# Mutating an antibody against an *Epibacterium ulvae* Ig-like protein

This site poses a problem of mixed chemistry. Acidic and basic side chains lie close to a patch of leucine, valine and proline, so a binder must cover nonpolar surface while accommodating charges of both signs. The target is an Ig-like domain-containing protein from *Epibacterium ulvae*, and the binder is an antibody Fv.

Target sequence: MKKLFLATVLVISSVAAAQSETYRCKFHDPGRYNTIPKEVLVKVAPNNAGAEVVDPILLSERQAPKAARFVDNNSKLLRVRWRVDGATFRGGAKSDMDFSMVYRKARNRASITLTIANFDNTDSGTGHCVLE

Starting Fv: VH: QVQLTESGPGLVAPSQSLSITCTVSGFSLTDYSVHWVRQPPGKGLEWLVVIRYTGNTNYNSALKSRLSISKDNSKSQVFLKMNSLQTDDTAMYYCARKDLTLYWGQGTTLTVSS VL: DIELTQSPATLSVTPGDSVSLSCRASQSVSFELHWYQQKSHESPRLLIKYAKALESGIPSRFSGSGSGTDFTLSINSVETEDFGMYFCQQQDELPLTFGGGTKLEIK

The predicted pose of the binder on its target:
């Protein structure tokens, strides 16, 4: 009985993707502040070695493609975080925009959140991705 | 250095079949998708087919009855076959690696003529 | 299939002129529109990716603008090596489709 109990303890972990993958993610809701991009491309290097992001805000700020600040791509989900540095807002103010996206592969559901530097406000949206 | 090189028969008679090979180097076919695109002389580009790193494919619906694509990962080769050739299949045929954008080979000319 | 319509079909210009080439999509392609230059008997050369991003090694006199359905490639002060064909390409969905091209030629 003691031996069987030990044999059933499995380390629950997700395996990192072994190959380069590109996800096209689309979001319908522009968010409360109209800052959620309609589309984001995420290219993930093998074994979570890094990721690059393309979105309309990065393109407008001449920063695309942008190296992600964090990536975790496995069989269950894709997590990615990136920043638009010094994005221009109404009135000429500049602030960093920090995006976080989680794509849950089994349900084909992505969520995205935005935090603007030095603001308490956030923006968010949901969408779906296609693996290219 | 990434490189794609197309090779094919050059000249083929109508009603015959085409077989073109794309030999790749500088990347693995287990990591990237490869597309085929053709360009008739003096005309625009027409997408034909993709084979993904997984082996999954999509075909141009107008041509799918005549096209097939396959690959050999160990030989770094992608194979395009087209049946029932006609003179309007005369074109430059390109393979291209898809990363975020297409990276093109040099192309190979096919002439379909009696 | 997404149709890309380029205009004009031909531009005749003198070196030093500035030009704009139009590409219009039959439905939104978001930012997934690329511009290529093609010289006779050569493969396409990527100039502008994602409507606006200059490809590495491409001179800064090239620029792109637009999103959705209407896109523009601009060449500020055309040089003699710029003559040739220019194509737009979308990758928002399969089949990948290409514009019919604009020929840039010396006046």
């Amino acid at each position: 009985m003691k031996k069987l109990f030990l044999a059933t303890v499995l380390v629950i972990s997700s395996v990192a993707a072994a190959q380069s993958e590109t996800y096209r993610c689309k979001f319908h809701d522009p968010g409360r502040y109209n800052t959620i991009p309609k589309e984001v491309l995420v290219k993930v290097a093998p074994n979570n070695a890094g990721a690059e992001v393309v979105d309309p805000i990065l393109l407008s700020e001449r920063q695309a493609p942008k190296a992600a600040r964090f990536v975790d791509n496995n069989s269950k989900l894709l997590r990615v975080r990136w920043r638009v540095d010094g994005a221009t807002f109404r009135g000429g103010a500049k602030s960093d925009m920090d995006f976080s996206m989680v794509y849950r592969k089994a349900r084909n559901r992505a969520s995205i959140t935005l935090t603007i530097a030095n603001f308490d406000n956030t923006d968010s949206g949901t969408g779906h991705c296609v693996l290219e | 250095q990434v490189q794609l090189t197309e090779s094919g028969p050059g000249l083929v008679a109508p009603s015959q079949s085409l077989s073109i090979t794309c030999t790749v180097s500088g990347f693995s076919l287990t990591d990237y998708s490869v597309h085929w695109v053709r360009q008739p002389p003096g005309k625009g580009l027409e997408w034909l087919v993709v084979i993904r790193y997984t082996g999954n494919t999509n075909y141009n619906s107008a041509l799918k009855s005549r096209l097939s694509i396959s690959k050999d990962n160990s030989k770094s080769q992608v194979f395009l076959k087209m049946n029932s050739l006609q003179t309007d299949d005369t074109a430059m045929y390109y393979c291209a690696r898809k990363d975020l954008t297409l990276y093109w080979g040099q192309g190979t000319t096919l002439t379909v003529s009696s | 299939d997404i149709e890309l319509t380029q205009s004009p079909a031909t531009l005749s210009v003198t070196p030093g002129d500035s030009v704009s080439l139009s590409c219009r999509a039959s439905q939104s392609v978001s930012f997934e529109l690329h511009w290529y230059q093609q010289k006779s008997h050569e493969s396409p050369r990527l100039l502008i990716k994602y409507a606006k991003a200059l490809e590495s090694g491409i001179p800064s006199r090239f620029s792109g603008s637009g999103s959705g359905t209407d896109f523009t490639l601009s060449i500020n002060s055309v040089e003699t090596e710029d003559f040739g064909m220019y194509f737009c390409q979308q990758q928002d969905e399969l089949p990948l489709t290409f514009g019919g091209g604009t020929k840039l030629e010396i006046k």

The structures and binding effects described here are computed predictions, and none has been measured. Numbering runs sequentially along each chain, without an antibody numbering scheme. Binder residues are marked heavy-chain or light-chain, and all others belong to the target. Each step mutates the current lead, the best design so far, which is initially the starting Fv.

## Step 1: light-chain Phe31Trp

Q: Would light-chain Phe31Trp disrupt binding to the target?

A: Yes, predicted binding is severely disrupted. In CDR-L1, light-chain Phe31 rests against Glu39, Leu41, Val54, Asp55, Pro56 and Leu59, where the target's strands meet a helix. The tryptophan variant has no reliable placement on the target, perhaps because this largely nonpolar patch fits a phenyl ring closely.

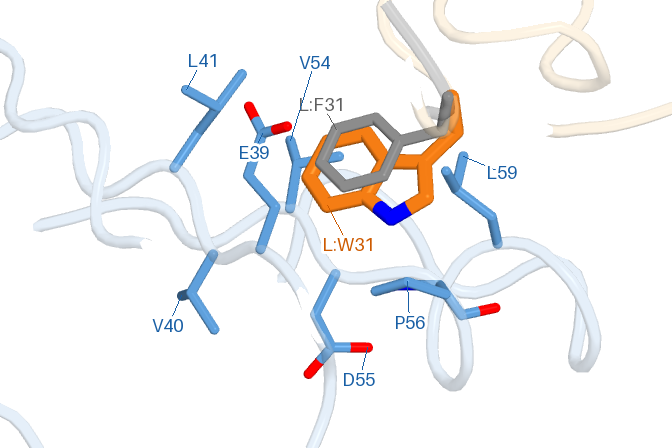
Light-chain Phe31Trp is overlaid on the earlier pose near Glu39, Leu41, Val54 and Leu59, with the old side chain gray, the new one orange and target residues blue. Each close-up shows one of several predicted models, with close polar atoms joined by dashes; the discussion ignores those that don't recur across predictions.

## Step 2: light-chain Phe31Tyr

Q: Is light-chain Phe31Tyr expected to bind better or worse than the current lead?

A: Much worse; predicted binding drops sharply. Tyrosine adds only a hydroxyl, yet no dependable complex emerges. Burying a polar group beside Leu41 and Val54 may be costly, so phenylalanine stays.

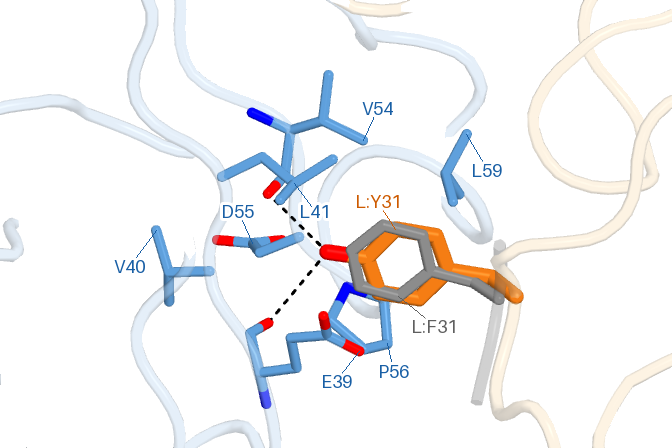
Light-chain Phe31Tyr is shown with Glu39, Leu41, Val54, Pro56 and Leu59.

## Step 3: heavy-chain Asp31Leu

Q: What does heavy-chain Asp31Leu do to binding?

A: It enhances predicted binding. The CDR-H1 aspartate only grazes the loop residues Gln19 and Ser20. Leucine lies against Gln19 and Pro46, and its backbone hydrogen-bonds to that of Ser20. A nonpolar side chain plausibly suits the proline ring and lets the loops settle together. This variant becomes the current lead.

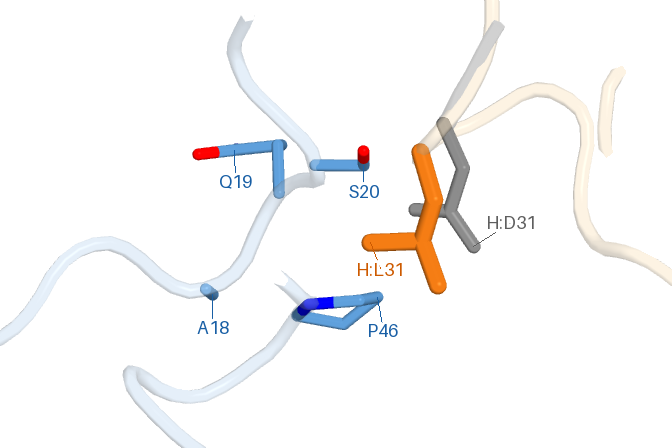
Heavy-chain Asp31Leu is shown with Ala18, Gln19, Ser20 and Pro46.

## Step 4: heavy-chain Tyr32Phe + Leu100Asn

Q: Is binding preserved with heavy-chain Tyr32Phe + Leu100Asn?

A: No, it is predicted to be greatly reduced. Heavy-chain Tyr32 touches Ser20, and heavy-chain Leu100 in CDR-H3 leans on Lys43. The variant cannot be placed with confidence. Losing either the hydroxyl or the leucine's nonpolar surface could be responsible. Both mutations are dropped.

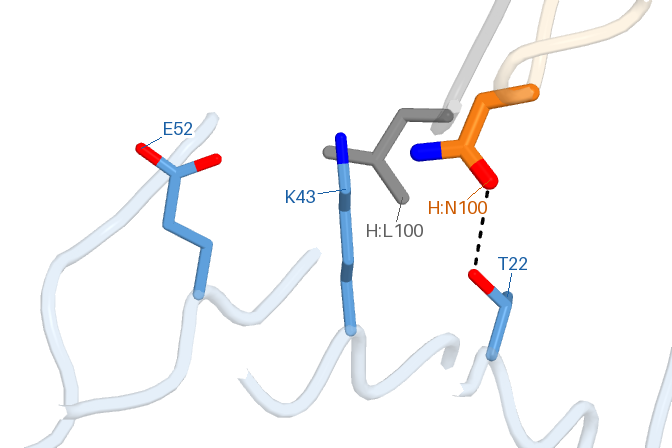
Heavy-chain Leu100Asn is shown with Thr22, Lys43 and Glu52.

## Step 5: light-chain Tyr50Pro

Q: True or false: relative to the current lead, light-chain Tyr50Pro would favor binding.

A: False; it is predicted to disfavor binding strongly. Light-chain Tyr50 in CDR-L2 covers Leu41, Val54 and Leu59, and the proline variant finds no convincing binding position. Proline probably covers too little of this patch and may also distort the loop.

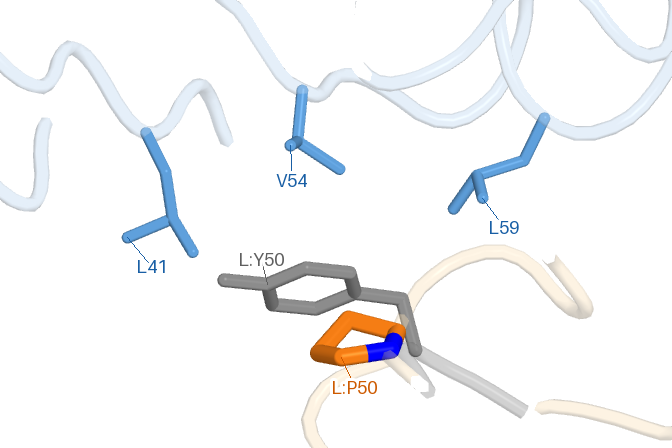
Light-chain Tyr50Pro is overlaid on the earlier pose beside Leu41, Val54 and Leu59.

## Step 6: light-chain Phe31Asn

Q: Which is predicted to bind more strongly, light-chain Phe31Asn or the current lead?

A: The current lead, by a wide margin. The variant yields no trustworthy complex. A small polar amide seems a poor replacement for a ring that reaches Leu41, Val54, Pro56 and Leu59.

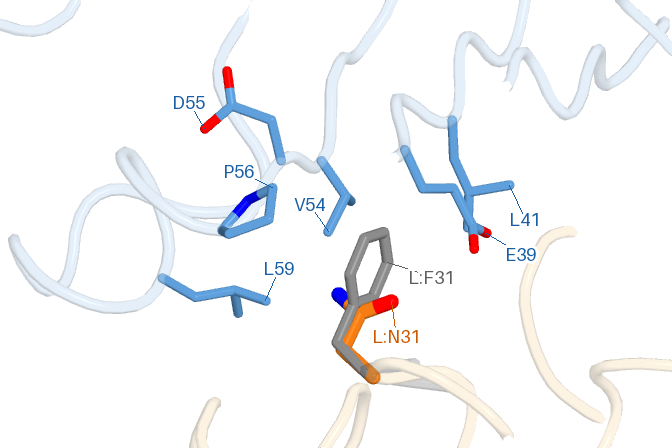
Light-chain Phe31Asn is overlaid on the earlier pose near Leu41, Val54, Pro56 and Leu59.

## Step 7: light-chain Phe31Tyr

Q: Would light-chain Phe31Tyr disrupt binding now that heavy-chain Leu31 is present?

A: Yes, predicted binding again falls steeply. As in step 2, the placement is uncertain. The improved heavy-chain contact apparently cannot offset a hydroxyl at the nonpolar patch.

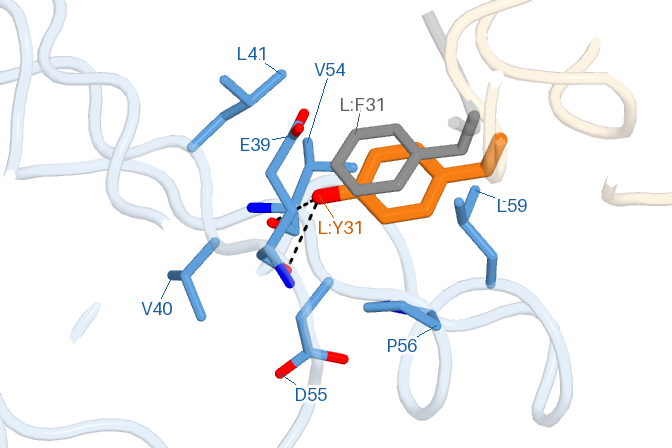
Light-chain Phe31Tyr is shown beside Glu39, Leu41, Val54 and Leu59.

## Step 8: heavy-chain Tyr53Thr + light-chain Glu32Asn

Q: Does heavy-chain Tyr53Thr + light-chain Glu32Asn bind better or worse than the current lead?

A: Much better; predicted binding improves greatly. Light-chain Glu32 touches Leu41 and forms a salt bridge with Arg24, but also sits near the like charges of Glu39 and Glu132. Neutral asparagine gives up that bridge and hydrogen-bonds to Glu39, plausibly replacing repulsion with attraction. In CDR-H2, threonine keeps the tyrosine's contact with Gln19 but loses its hydrogen bond to Glu21.

Elsewhere, heavy-chain Tyr32 reaches Pro46, while heavy-chain Leu100 and light-chain Lys49 reach Pro65. Light-chain Gln91 loses its backbone hydrogen bond to Arg24, and light-chain Asp92 loses its salt bridge with Lys26. Neither mutation can be credited alone, and both enter the current lead.

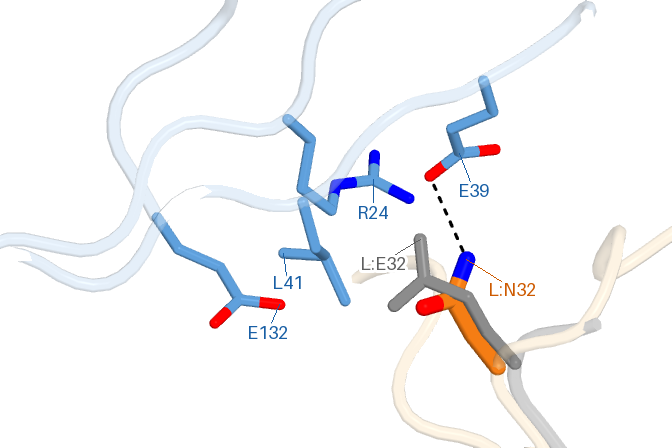
Light-chain Glu32Asn is shown with Arg24, Glu39, Leu41 and Glu132.

## Step 9: heavy-chain Thr53Leu + light-chain Ser30Asn

Q: How does heavy-chain Thr53Leu + light-chain Ser30Asn affect binding?

A: It badly impairs predicted binding. Both new residues keep their predecessors' contacts: heavy-chain Leu53 touches Gln19, and light-chain Asn30 hydrogen-bonds to Glu39. However, the backbone bond between heavy-chain Leu31 and Ser20 disappears. That loss may contribute, but it cannot be assigned to either mutation, and neither is kept.

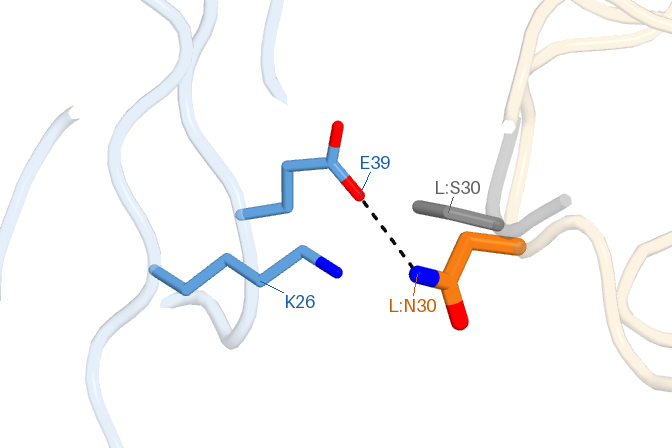
Light-chain Ser30Asn is shown with Lys26 and Glu39.

## Step 10: light-chain Asp92Ile

Q: Is binding preserved in the light-chain Asp92Ile variant?

A: Preserved and improved, according to the prediction. In the current lead, this CDR-L3 aspartate holds Arg24 through a salt bridge and a backbone hydrogen bond, but lies close to Glu39. Isoleucine simply rests against Arg24, which gains hydrogen bonds from light-chain Asn32 and the backbone of light-chain Gln91. Relief of repulsion, together with these new bonds, seems to outweigh the lost bridge. The mutation is carried forward.

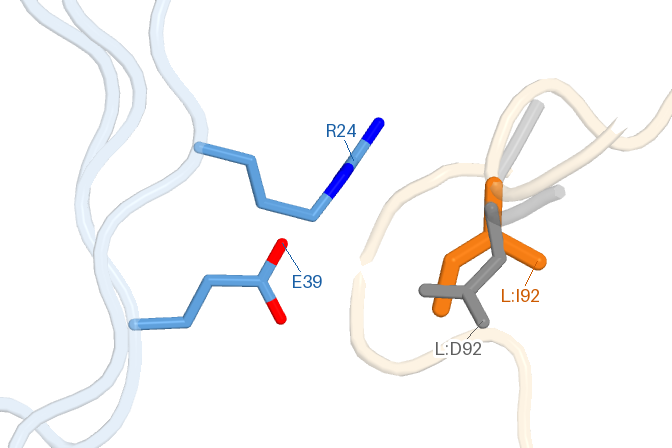
Light-chain Asp92Ile is shown with Arg24 and Glu39.

## Step 11: light-chain Phe31Tyr

Q: True or false: with light-chain Asn32 and Ile92 in place, light-chain Phe31Tyr would favor binding.

A: False; it is predicted to disfavor binding, though less severely than before. This time tyrosine is placed in the site, hydrogen-bonding to Glu39 and the backbones of Leu41 and Val54. It loses the ring's packing against Leu41 and Asp55, and light-chain Ser30 loses its bond to Glu39. The new polar contacts apparently fail to repay those losses, so phenylalanine remains.

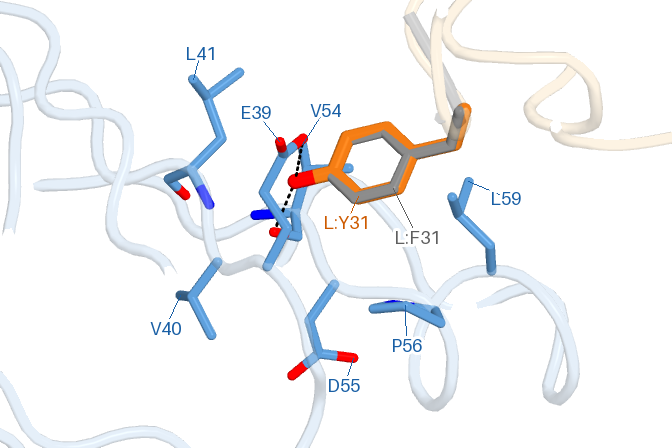
Light-chain Phe31Tyr is shown with Glu39, Val40, Leu41 and Val54.

## Step 12: light-chain Asn32Thr + Lys52Gln

Q: Rank light-chain Asn32Thr + Lys52Gln against the current lead: which binds more strongly?

A: The current lead is predicted to be far stronger. Light-chain Asn32 hydrogen-bonds to both Arg24 and Glu39, whereas threonine reaches only Arg24. Light-chain Gln91 also loses its backbone bond to Arg24. In CDR-L2, glutamine touches Leu59 just as lysine does. The thinner hydrogen-bond network is a plausible cause, although the paired mutations leave this unresolved.

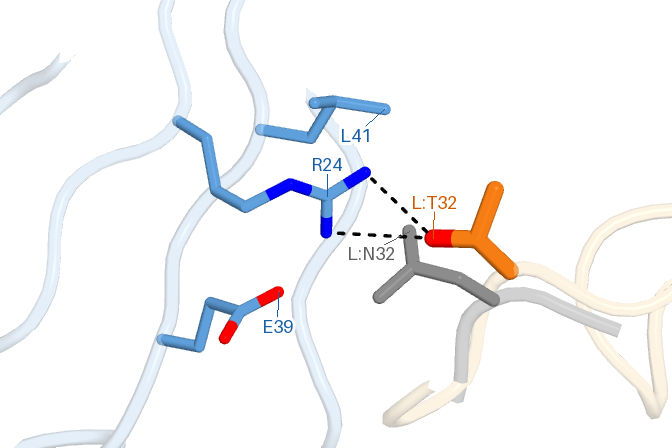
Light-chain Asn32Thr is shown with Arg24, Glu39 and Leu41.

## Step 13: heavy-chain Thr53Asn

Q: Would heavy-chain Thr53Asn disrupt binding?

A: Yes, predicted binding weakens. Asparagine keeps threonine's contact with Gln19 and adds a hydrogen bond to it, so the contacts do not explain the decline. Threonine stays.

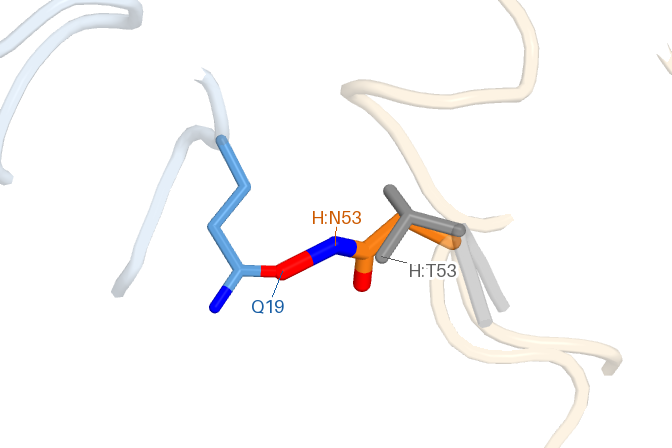
Heavy-chain Thr53Asn is shown with Gln19.

## Step 14: light-chain Phe31Ile + Tyr50His

Q: Should light-chain Phe31Ile + Tyr50His bind better or worse than the current lead?

A: Far worse, by prediction. Both rings covering Leu41, Val54 and Leu59 are replaced, and no reliable complex results. Isoleucine lacks a flat face, while histidine is smaller and more polar than tyrosine. Either could spoil the fit, and both are dropped.

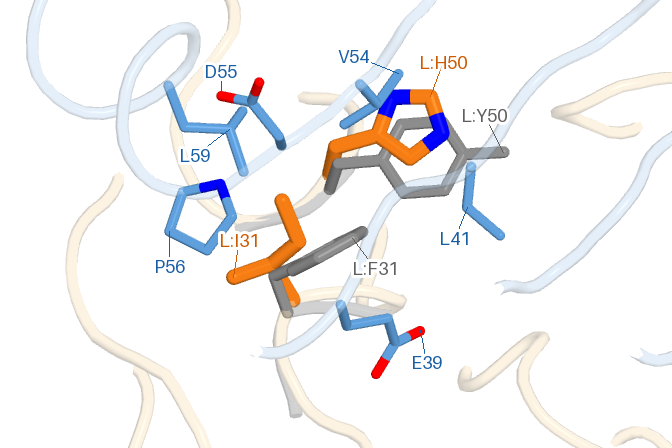
Light-chain Phe31Ile + Tyr50His is overlaid on the earlier pose near Leu41, Val54, Pro56 and Leu59.

## Step 15: light-chain Tyr50Trp

Q: Explain what light-chain Tyr50Trp does to binding.

A: It strongly impairs predicted binding. Tryptophan keeps Val54 and Leu59 but trades Leu41 for Pro65. Heavy-chain Leu100 and light-chain Lys49 lose touch with Pro65, and light-chain Lys52 with Leu59. The larger ring appears to displace its neighbors, suggesting that this position needs the right size as well as aromatic character.

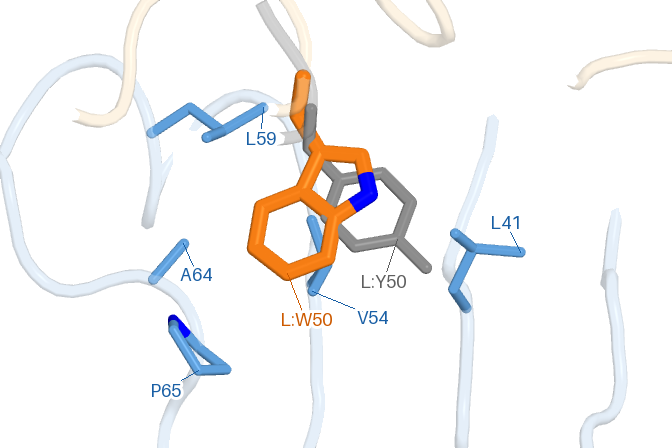
Light-chain Tyr50Trp is shown with Leu41, Val54, Leu59, Ala64 and Pro65.

## Step 16: heavy-chain Asp99Asn

Q: Does binding hold up in the heavy-chain Asp99Asn variant?

A: No, it is predicted to be reduced. The CDR-H3 aspartate forms a salt bridge with Lys43. Asparagine has a similar shape and still touches the lysine, but offers only a hydrogen bond. The charge itself seems useful here, where no like-charge conflict appears, and aspartate is retained.

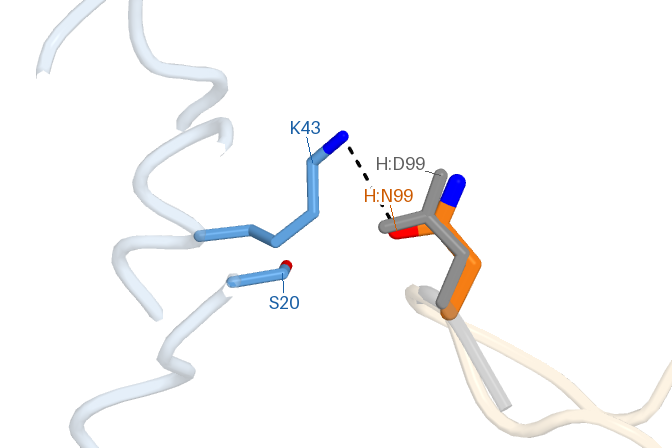
Heavy-chain Asp99Asn is shown with Ser20 and Lys43.

## Step 17: light-chain Gln91Arg

Q: True or false: light-chain Gln91Arg would favor binding over the current lead.

A: False; it is predicted to disfavor binding heavily. Light-chain Gln91 hydrogen-bonds to Arg24 through its backbone. Arginine loses that bond and brings a like charge near Arg24. It touches Leu41 and pairs with Glu132, but heavy-chain Lys98 loses its own salt bridge to that glutamate.

Light-chain Ser30 also releases Glu39, and heavy-chain Leu100 moves from Pro65 to Thr22. New Gln19 contacts from heavy-chain Leu31 and Thr53 apparently do not compensate. The arginine probably adds repulsion while competing for an acid that already has a partner.

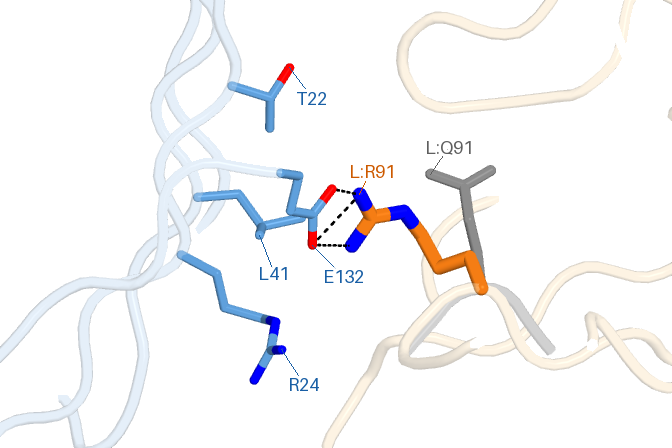
Light-chain Gln91Arg is shown with Thr22, Arg24, Leu41 and Glu132.

## The final design

The best design overall comes from step 10 and carries heavy-chain Asp31Leu + Tyr53Thr and light-chain Glu32Asn + Asp92Ile. It is predicted to bind far better than the starting Fv, and its interface is modelled with confidence.

Final Fv: VH: QVQLTESGPGLVAPSQSLSITCTVSGFSLTLYSVHWVRQPPGKGLEWLVVIRTTGNTNYNSALKSRLSISKDNSKSQVFLKMNSLQTDDTAMYYCARKDLTLYWGQGTTLTVSS VL: DIELTQSPATLSVTPGDSVSLSCRASQSVSFNLHWYQQKSHESPRLLIKYAKALESGIPSRFSGSGSGTDFTLSINSVETEDFGMYFCQQQIELPLTFGGGTKLEIK

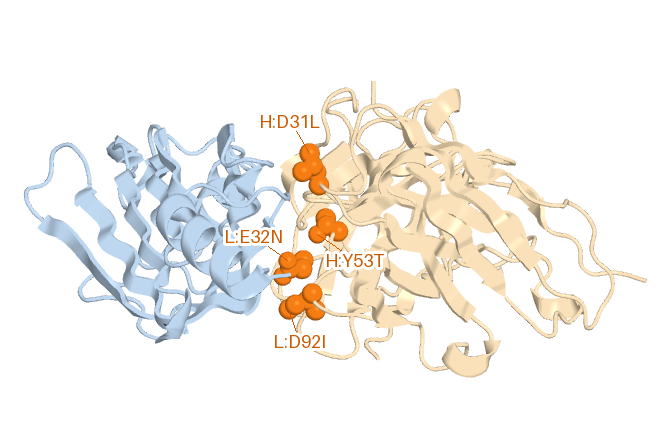
The final complex shows the target in pale blue, the binder in pale orange and the side chains that differ from the start as orange spheres.

## What this target wants from a binder

The predictions favor closely fitting aromatic rings over Leu41, Val54 and Leu59, namely light-chain Phe31 and Tyr50. Every replacement tried at these positions fares worse, whether larger, smaller or more polar.

Around Arg24 and Glu39, they favor neutral side chains. Light-chain Ser30, Asn32 and the Gln91 backbone supply hydrogen bonds, while light-chain Ile92 supplies nonpolar contact. The favored design places its charges elsewhere, pairing heavy-chain Asp99 with Lys43 and heavy-chain Lys98 with Glu132.

At the target's loops, nonpolar heavy-chain Leu31 is favored beside Pro46, with its backbone bonded to Ser20. Heavy-chain Tyr32 and Leu100 add contact with Pro46 and Pro65 respectively, and heavy-chain Thr53 meets Gln19, though the reason threonine is preferred remains unclear.

The predictions argue against charges that attract one target residue while repelling its neighbor, bulk that displaces existing contacts, and hydrogen bonds gained at the expense of nonpolar packing.